Substitutions in a minibinder against biotin carboxyl carrier protein

The target was the biotin carboxyl carrier protein of acetyl-CoA carboxylase from Pseudomonadota, possibly just one domain of it. Its site was a largely nonpolar surface made up of an exposed strand, the loop leading into it, neighboring strands and the N-terminal segment.

Target sequence: MSPLPGTFYRKPSPDSENFKNDGDSVEIDDVVGLAEVMKSFHEIKSTVSGGKIQFLIEDGDAIMPGQVIAEVE

Starting binder, 74 residues: SKFLEIAAKFQEEVEKLLKEGKLTREKLAKIKAKYKRLIKKAEEEEAELFRRVITAPASIFIDAFGAKIAALLQ

Predicted complex (target, then binder):
Amino acid sequence: MSPLPGTFYRKPSPDSENFKNDGDSVEIDDVVGLAEVMKSFHEIKSTVSGGKIQFLIEDGDAIMPGQVIAEVE
Amino acid sequence: SKFLEIAAKFQEEVEKLLKEGKLTREKLAKIKAKYKRLIKKAEEEEAELFRRVITAPASIFIDAFGAKIAALLQ
Repeated sequence: MSPLPGTFYRKPSPDSENFKNDGDSVEIDDVVGLAEVMKSFHEIKSTVSGGKIQFLIEDGDAIMPGQVIAEVE
Repeated sequence: SKFLEIAAKFQEEVEKLLKEGKLTREKLAKIKAKYKRLIKKAEEEEAELFRRVITAPASIFIDAFGAKIAALLQ
């Protein structure tokens, strides 16, 4: 069975603010989004520091294992 | 993608053992650890390419699939 895609979310709940917006500074281990995979939710944390985040995908977009979701300038 | 291939192989190995009736929670945990190590090694080998990017970690997909399978073993 091939891996099913996950879904990317910019915020912890519909009533919350985004974890990060484009142009925000990031540090290692900052939460930048959620991945919903097989109805389980997982935090996506930055592995990079010293720059500003620019998301390459939109809220609700499908994601696959290892897919790049953001750049850090 | 190497990460997609690793995740697919994890699922194939787990599904094969499940269909053969040979999968236990202990063996599932060992297979998860094996594939998480392969993911970590792949990340280290590609560290320069990933130095300025954030990804959807393949380990999340391993954990999600593993949890789904673990529920079936009860």

Every structure and outcome here was computed, so each reflects a model's view of the interface and none was measured in a lab.

In the starting design, a short binder strand ran along the target, with I54 making backbone hydrogen bonds to target I69 and A70, and A56 to target G66 and Q67. Binder helix 1 lay over target P3, P65 and G66, while helix 3 covered a patch including target V37, M38 and I63. Each variant was made from, and compared with, the best design so far, called the parent.

The first variant was T55A, in the binder strand, where the threonine rested against target G66, Q67 and V68. Predicted binding rose, and this became the parent. The alanine only grazed those residues, along with target I44 and I69. A small side chain may have let the backbones on either side pair more comfortably than a beta-branched one did.

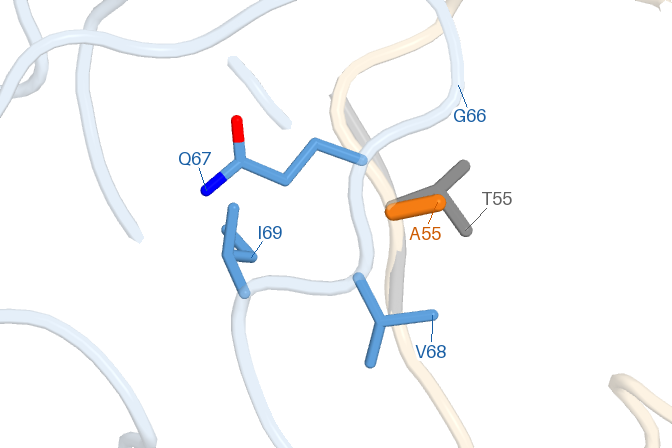
T55A beside target G66, Q67, V68 and I69, with the old side chain gray, the new one orange and the target's residues blue. These views use one predicted model apiece and draw its polar contacts as dashes; the text follows the consensus of the predictions, so the two can differ.

F65I changed a helix 3 residue that lay against target M38. Under this substitution, modelled binding was worse. Isoleucine still reached M38, and binder F3 picked up target P65. Methionine often packs well against an aromatic face, which a branched aliphatic group may have replaced poorly.

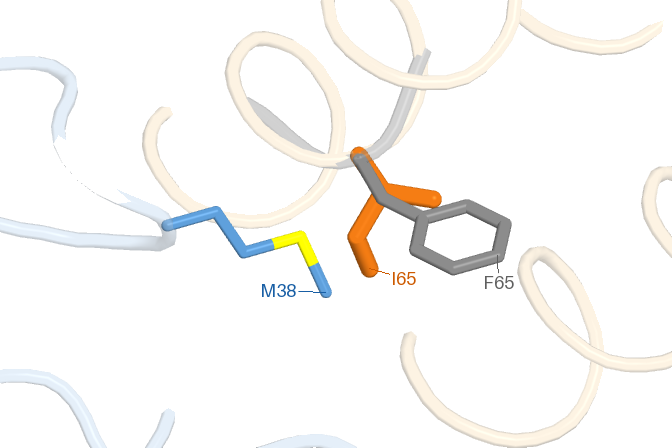
F65I shown with target M38.

Next came L4Y/K30E/K68H. Binder L4, in helix 1, touched target P3 and P65; K30, in helix 2, had no stable contact; and K68, in helix 3, touched target M38. This binder was predicted to engage the target less tightly than the parent. Y4 lay on target S2, P3 and M64, and H68 stayed on M38. Binder F61 gained target P5, while binder A58 lost P65. The cost could not be assigned to any single substitution.

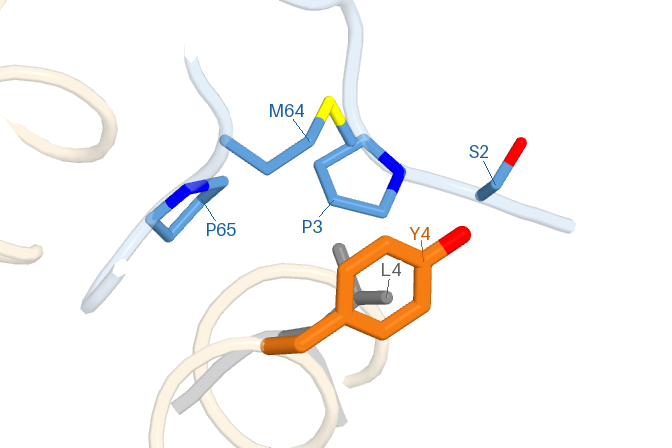
L4Y with target S2, P3, M64 and P65.

L4Y/E12Q/A55T again replaced the leucine on target P3 and P65, changed a helix 1 glutamate that brushed target M1, and put threonine back at the lightly touching strand position. Binding dropped, according to the model. Y4 hydrogen-bonded to target S2 and contacted P3 and M64, Q12 still only brushed M1, and T55 recovered its old contacts. Binder A58 left target P65. Undoing T55A plausibly contributed, since that exchange had already been compared alone.

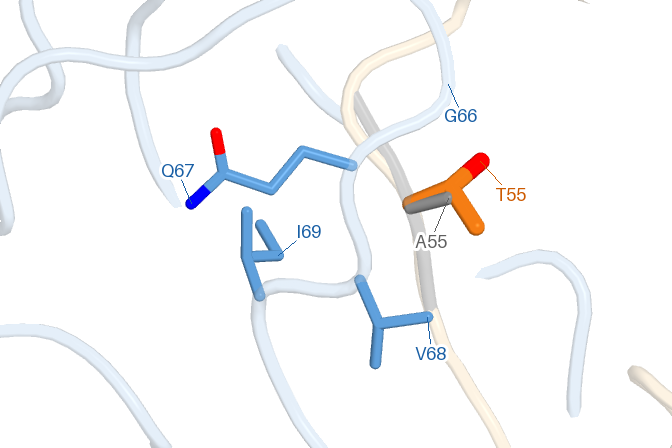
A55T alongside target G66, Q67, V68 and I69.

F3D put an acid in place of the helix 1 ring that covered target G66. Computed binding was far worse under this substitution. D3 still touched G66 and binder A55 settled against it too, but binder A56 lost target I63 and A58 lost P65. Glycine leaves a flat stretch of backbone exposed, and a ring probably suited it better than a short, charged group that prefers water.

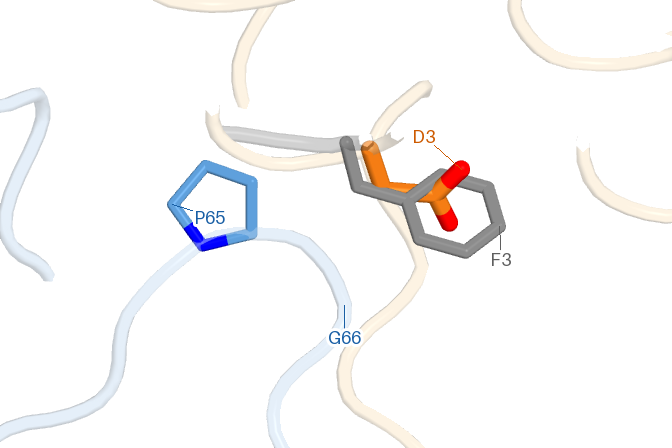
F3D near target P65 and G66.

F65Y added a hydroxyl to the helix 3 ring on target M38. The binder carrying it was expected to hold the target less tightly than the parent. Tyrosine kept the M38 contact, so the contacts did not explain the loss. Taken with F65I, the result suggested a preference for a ring with no polar tip.

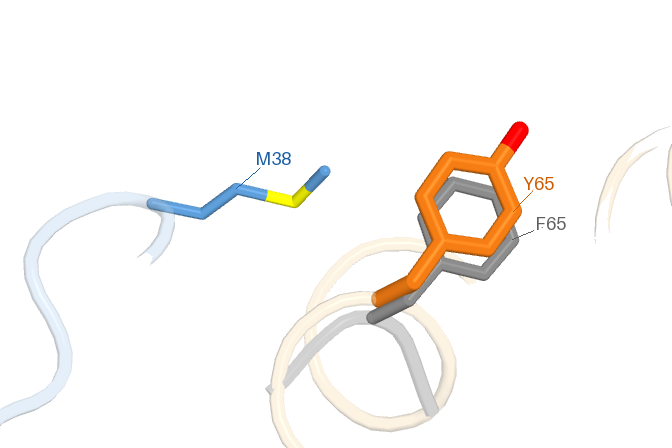
F65Y next to target M38.

F3D/L4Y/E5Q altered consecutive helix 1 residues: F3 on target G66, L4 on target P3 and P65, and E5, which had no lasting contact. Predicted binding fell. D3 only skimmed P65 and G66, Y4 lay on S2, P3 and M64, and Q5 stayed clear. Binder Q11 gained a hydrogen bond to the backbone of target L4, and binder A55 and F61 gained target G66 and P5, respectively. The A56 and A58 contacts lost with F3D alone were lost again. The decline was smaller this time, so the accompanying substitutions may have partly compensated.

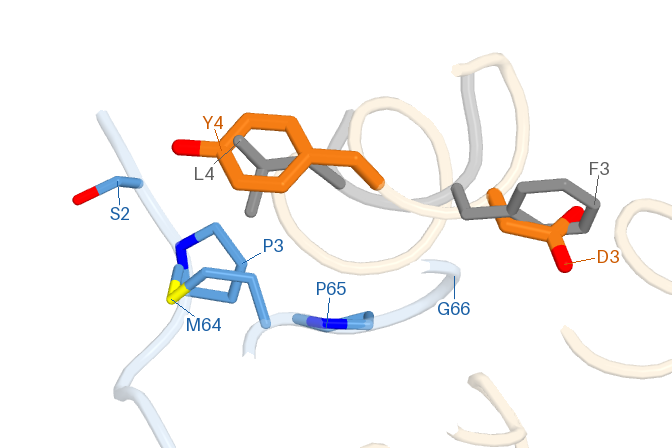
L4Y and F3D with target S2, P3, M64, P65 and G66.

F3V/P57I/K68L replaced the ring on target G66, the loop proline on target I44 and the lysine on target M38. With these together, modelled binding was far worse. The binder could not be placed reliably, leaving no new contacts to interpret. Losing proline's rigidity between the strand and helix 3 was one possible cause, and losing the F3 ring was another.

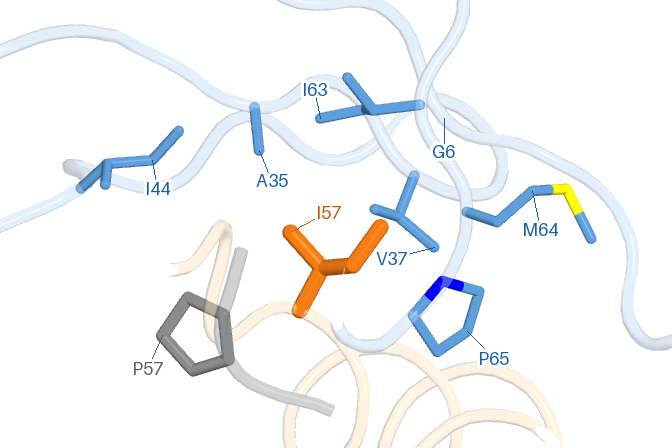
P57I among target residues including A35, V37, I44 and I63.

A7F enlarged a helix 1 alanine that sat against target P65. This variant was predicted to bind less tightly than the parent. The ring reached both target P3 and P65, but binder Q11 lost its contact with P3. The extra bulk may have kept the helix from lying close to the prolines.

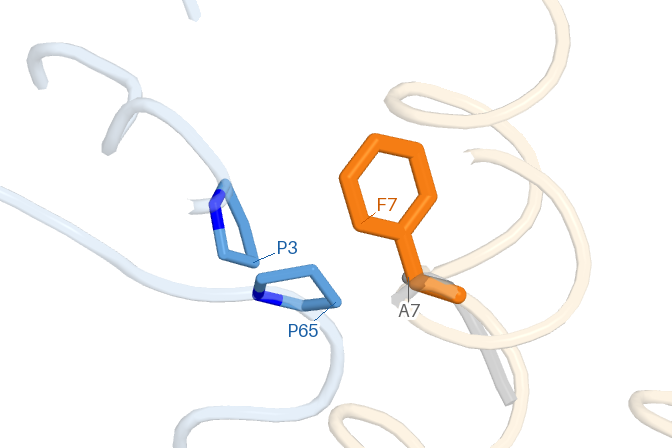
A7F shown with target P3 and P65.

K30E was then tried alone, at the helix 2 position with no stable target contact. Binding held steady in the model, and the parent was kept. The glutamate made no lasting contact either, which probably explained why reversing the charge mattered so little.

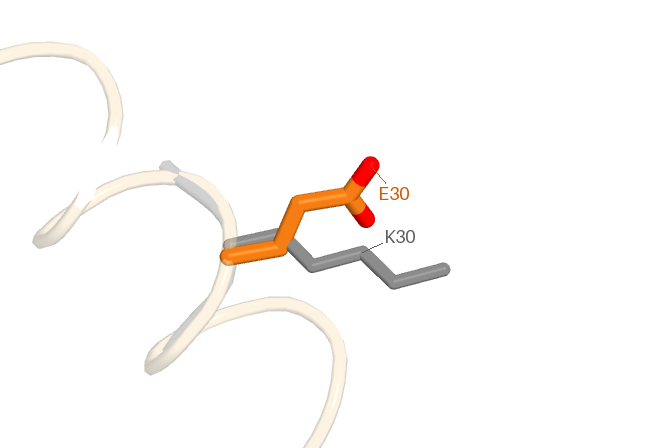
K30E, with no target residue near enough to be drawn.

R51M/P57F/I60Y changed a loop arginine that grazed target V48, the proline on target I44, and a helix 3 isoleucine on target A35 and H42. Under this combination, predicted binding was far worse, and no dependable arrangement of the complex emerged. New aromatic rings so close together may have overcrowded the interface, though their effects could not be separated from that of R51M.

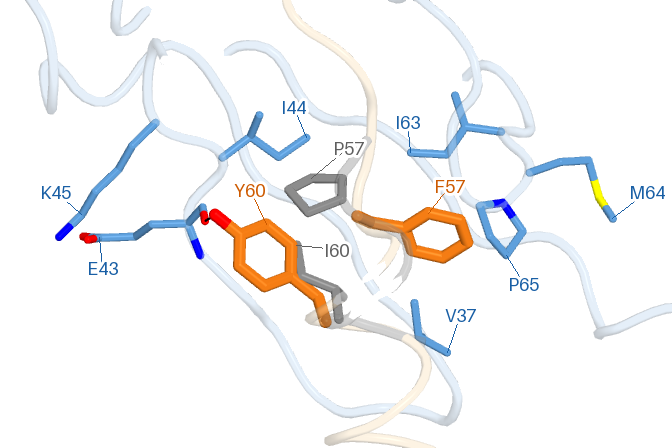
I60Y and P57F with target residues including V37, I44, I63 and P65.

A55V returned to the strand, where alanine lightly touched target I44 and G66 through I69. The valine variant was computed to engage the target less tightly than the parent. V55 pressed against G66, Q67 and V68, as threonine had, and binder A58 lost target P65. Valine and threonine share a branched shape but differ in polarity, so shape was the likelier reason that both trailed alanine.

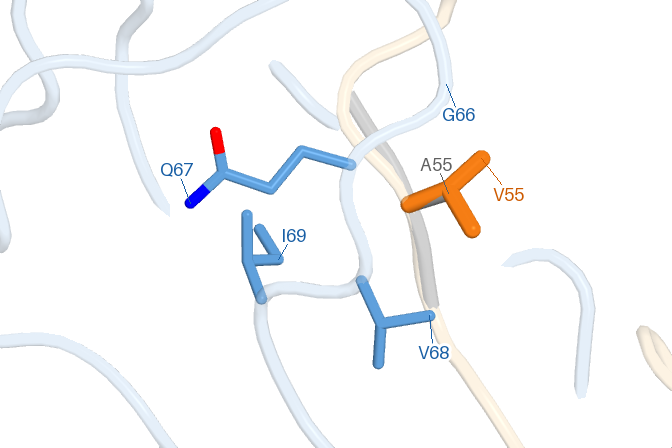
A55V beside target G66, Q67, V68 and I69.

F50T/P57D/I60W replaced a loop phenylalanine on target V68, the proline on target I44 and the isoleucine on target A35 and H42. Modelled binding dropped sharply, and the binder's position was too uncertain to read contacts from. Lost cover over V68, a charge beside nonpolar I44 and an oversized tryptophan were all plausible contributors.

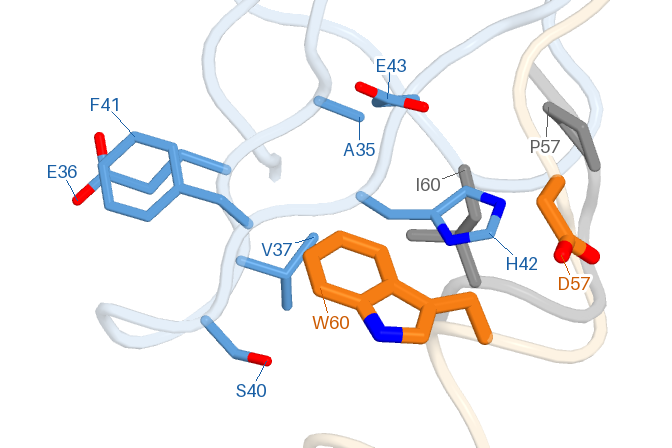
I60W and P57D with target residues including A35, V37 and H42.

A8E introduced a charge where a helix 1 alanine met target P3. Predicted binding was essentially unaffected, and the parent stayed. E8 only brushed target L4, and the binder's own L4 lost target P3. Meanwhile binder F3, F61 and F65 gained target P65, L4 and P3, respectively, so gains and losses may have cancelled.

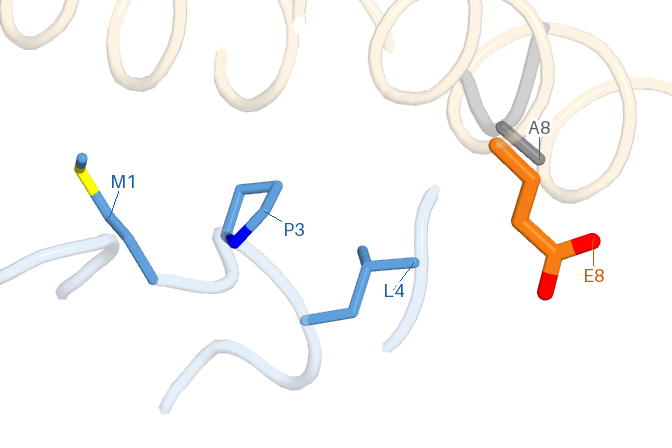
A8E near target M1, P3 and L4.

I60Y, on its own, replaced the helix 3 isoleucine on target A35 and H42. This binder was expected to engage the target far less tightly than the parent. Tyrosine kept those neighbors and added target V37 and P65, while binder I54, A55 and F61 gained target I53, V68 and P3, respectively. However, binder L4 lost target P65, Q11 lost P3 and A56 lost I63. The ring seemed to act as a wedge, touching more of the target itself while shifting the rest of the binder.

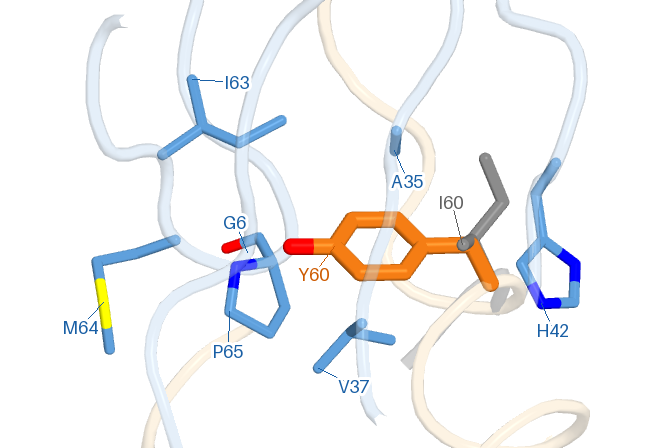
I60Y amid target residues including A35, V37, H42 and P65.

A56T changed the loop alanine that touched target I63 and paired its backbone with target G66 and Q67. Computed binding stayed about level, so the substitution was not carried forward. The backbone hydrogen bonds survived, but neither T56 nor binder F61 retained the I63 contact. Binder A55 gained target G66 and V68, and I60 gained V37. The preserved pairing and local repacking probably absorbed the change.

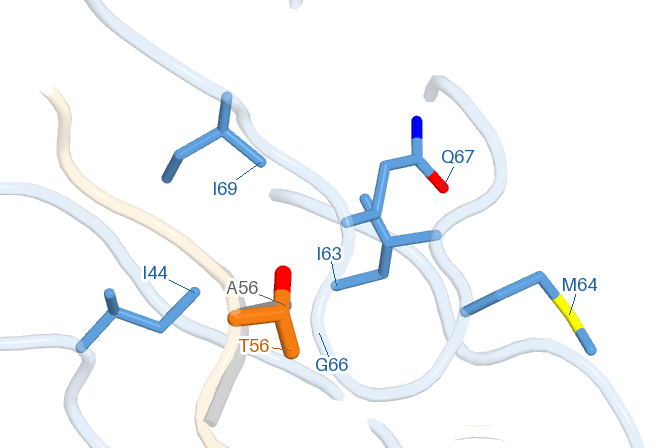
A56T with target residues including I63, G66 and Q67.

F61S removed a helix 3 ring nestled among target G6, V37, I63, M64 and P65. Under this substitution, predicted binding was far worse, and the model found no trustworthy placement for the binder. A small, polar serine could hardly fill that space, which suggested that F61 was a central hydrophobic anchor.

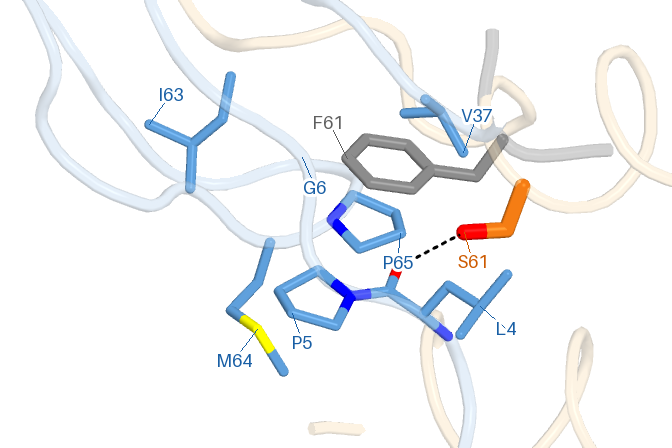
F61S among target residues including G6, V37, I63, M64 and P65.

L4Y/E48K/K68H changed the leucine on target P3 and P65, a helix 2 glutamate with no stable contact, and the lysine on target M38. The binder bearing them was predicted to engage the target more tightly than the parent, and took its place. Y4 lay on target S2, P3 and M64, H68 stayed on M38, and K48 had no lasting contact. Binder Q11 gained a hydrogen bond to the backbone of target L4, R52 gained target V48 and F61 gained P5, while A58 lost P65.

The earlier L4Y/K30E/K68H variant had made many of the same contacts yet fared worse, and K30E alone had been neutral. That hinted at a role for E48K, perhaps through attraction to this acidic target or an effect on the nearby R52 loop. It was never tried alone, however, so the credit belonged to the combination.

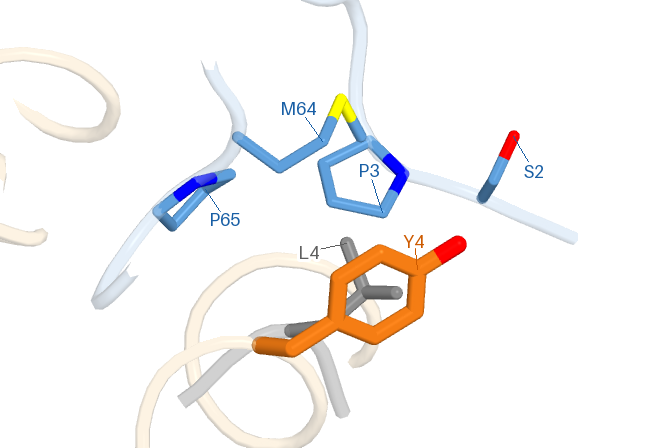
L4Y beside target S2, P3, M64 and P65.

E12Q neutralized a helix 1 glutamate that had no stable target contact in the new parent. Binding held steady, according to the model, and the parent was retained. Q12 just grazed target M1, probably too peripheral a contact to matter.

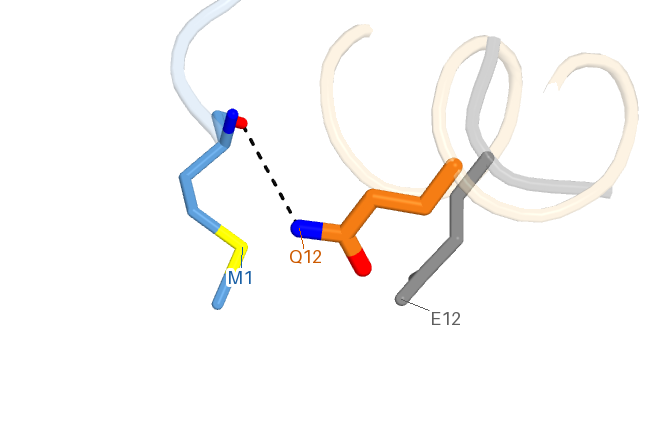
E12Q near target M1.

The best design overall was therefore L4Y/E48K/T55A/K68H. Its predicted binding was far better than that of the starting design, and its interface was modelled with confidence.

Final binder: SKFYEIAAKFQEEVEKLLKEGKLTREKLAKIKAKYKRLIKKAEEEEAKLFRRVIAAPASIFIDAFGAHIAALLQ

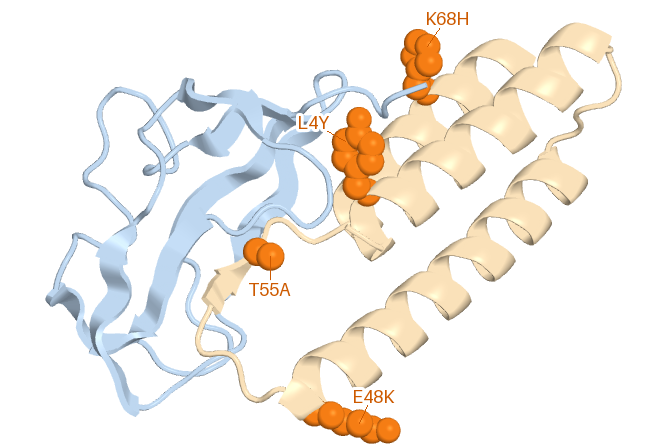
The whole final complex, with the target pale blue, the binder pale orange and the side chains that differ from the start as orange spheres.

For this target, the predictions favored a short binder strand paired with the target's backbone through positions 54 and 56. I54 supplied nonpolar packing against target V32, I69 and V72, and R52 hydrogen-bonded to the target backbone nearby, though neither was varied. Position 55 did best as alanine, whereas position 56 tolerated threonine. In helix 3, they favored the F61 anchor, a compact isoleucine at 60 and phenylalanine at 65 against target M38. In helix 1, they favored F3 over target G66 and a small residue at 7. Binder Y4, K48 and H68 were favored only as a set, and the single charge changes at 8, 12 and 30 made little difference.

The predictions argued most strongly against aspartate at binder position 3, tyrosine at 60 and serine at 61, and also against beta-branching at 55, a ring at 7, and isoleucine or tyrosine at 65. Keeping P57 looked prudent, although it was only ever replaced alongside other residues. At positions 7, 55 and 60, the larger side chain touched more of the target, yet the smaller one gave the better predicted binding.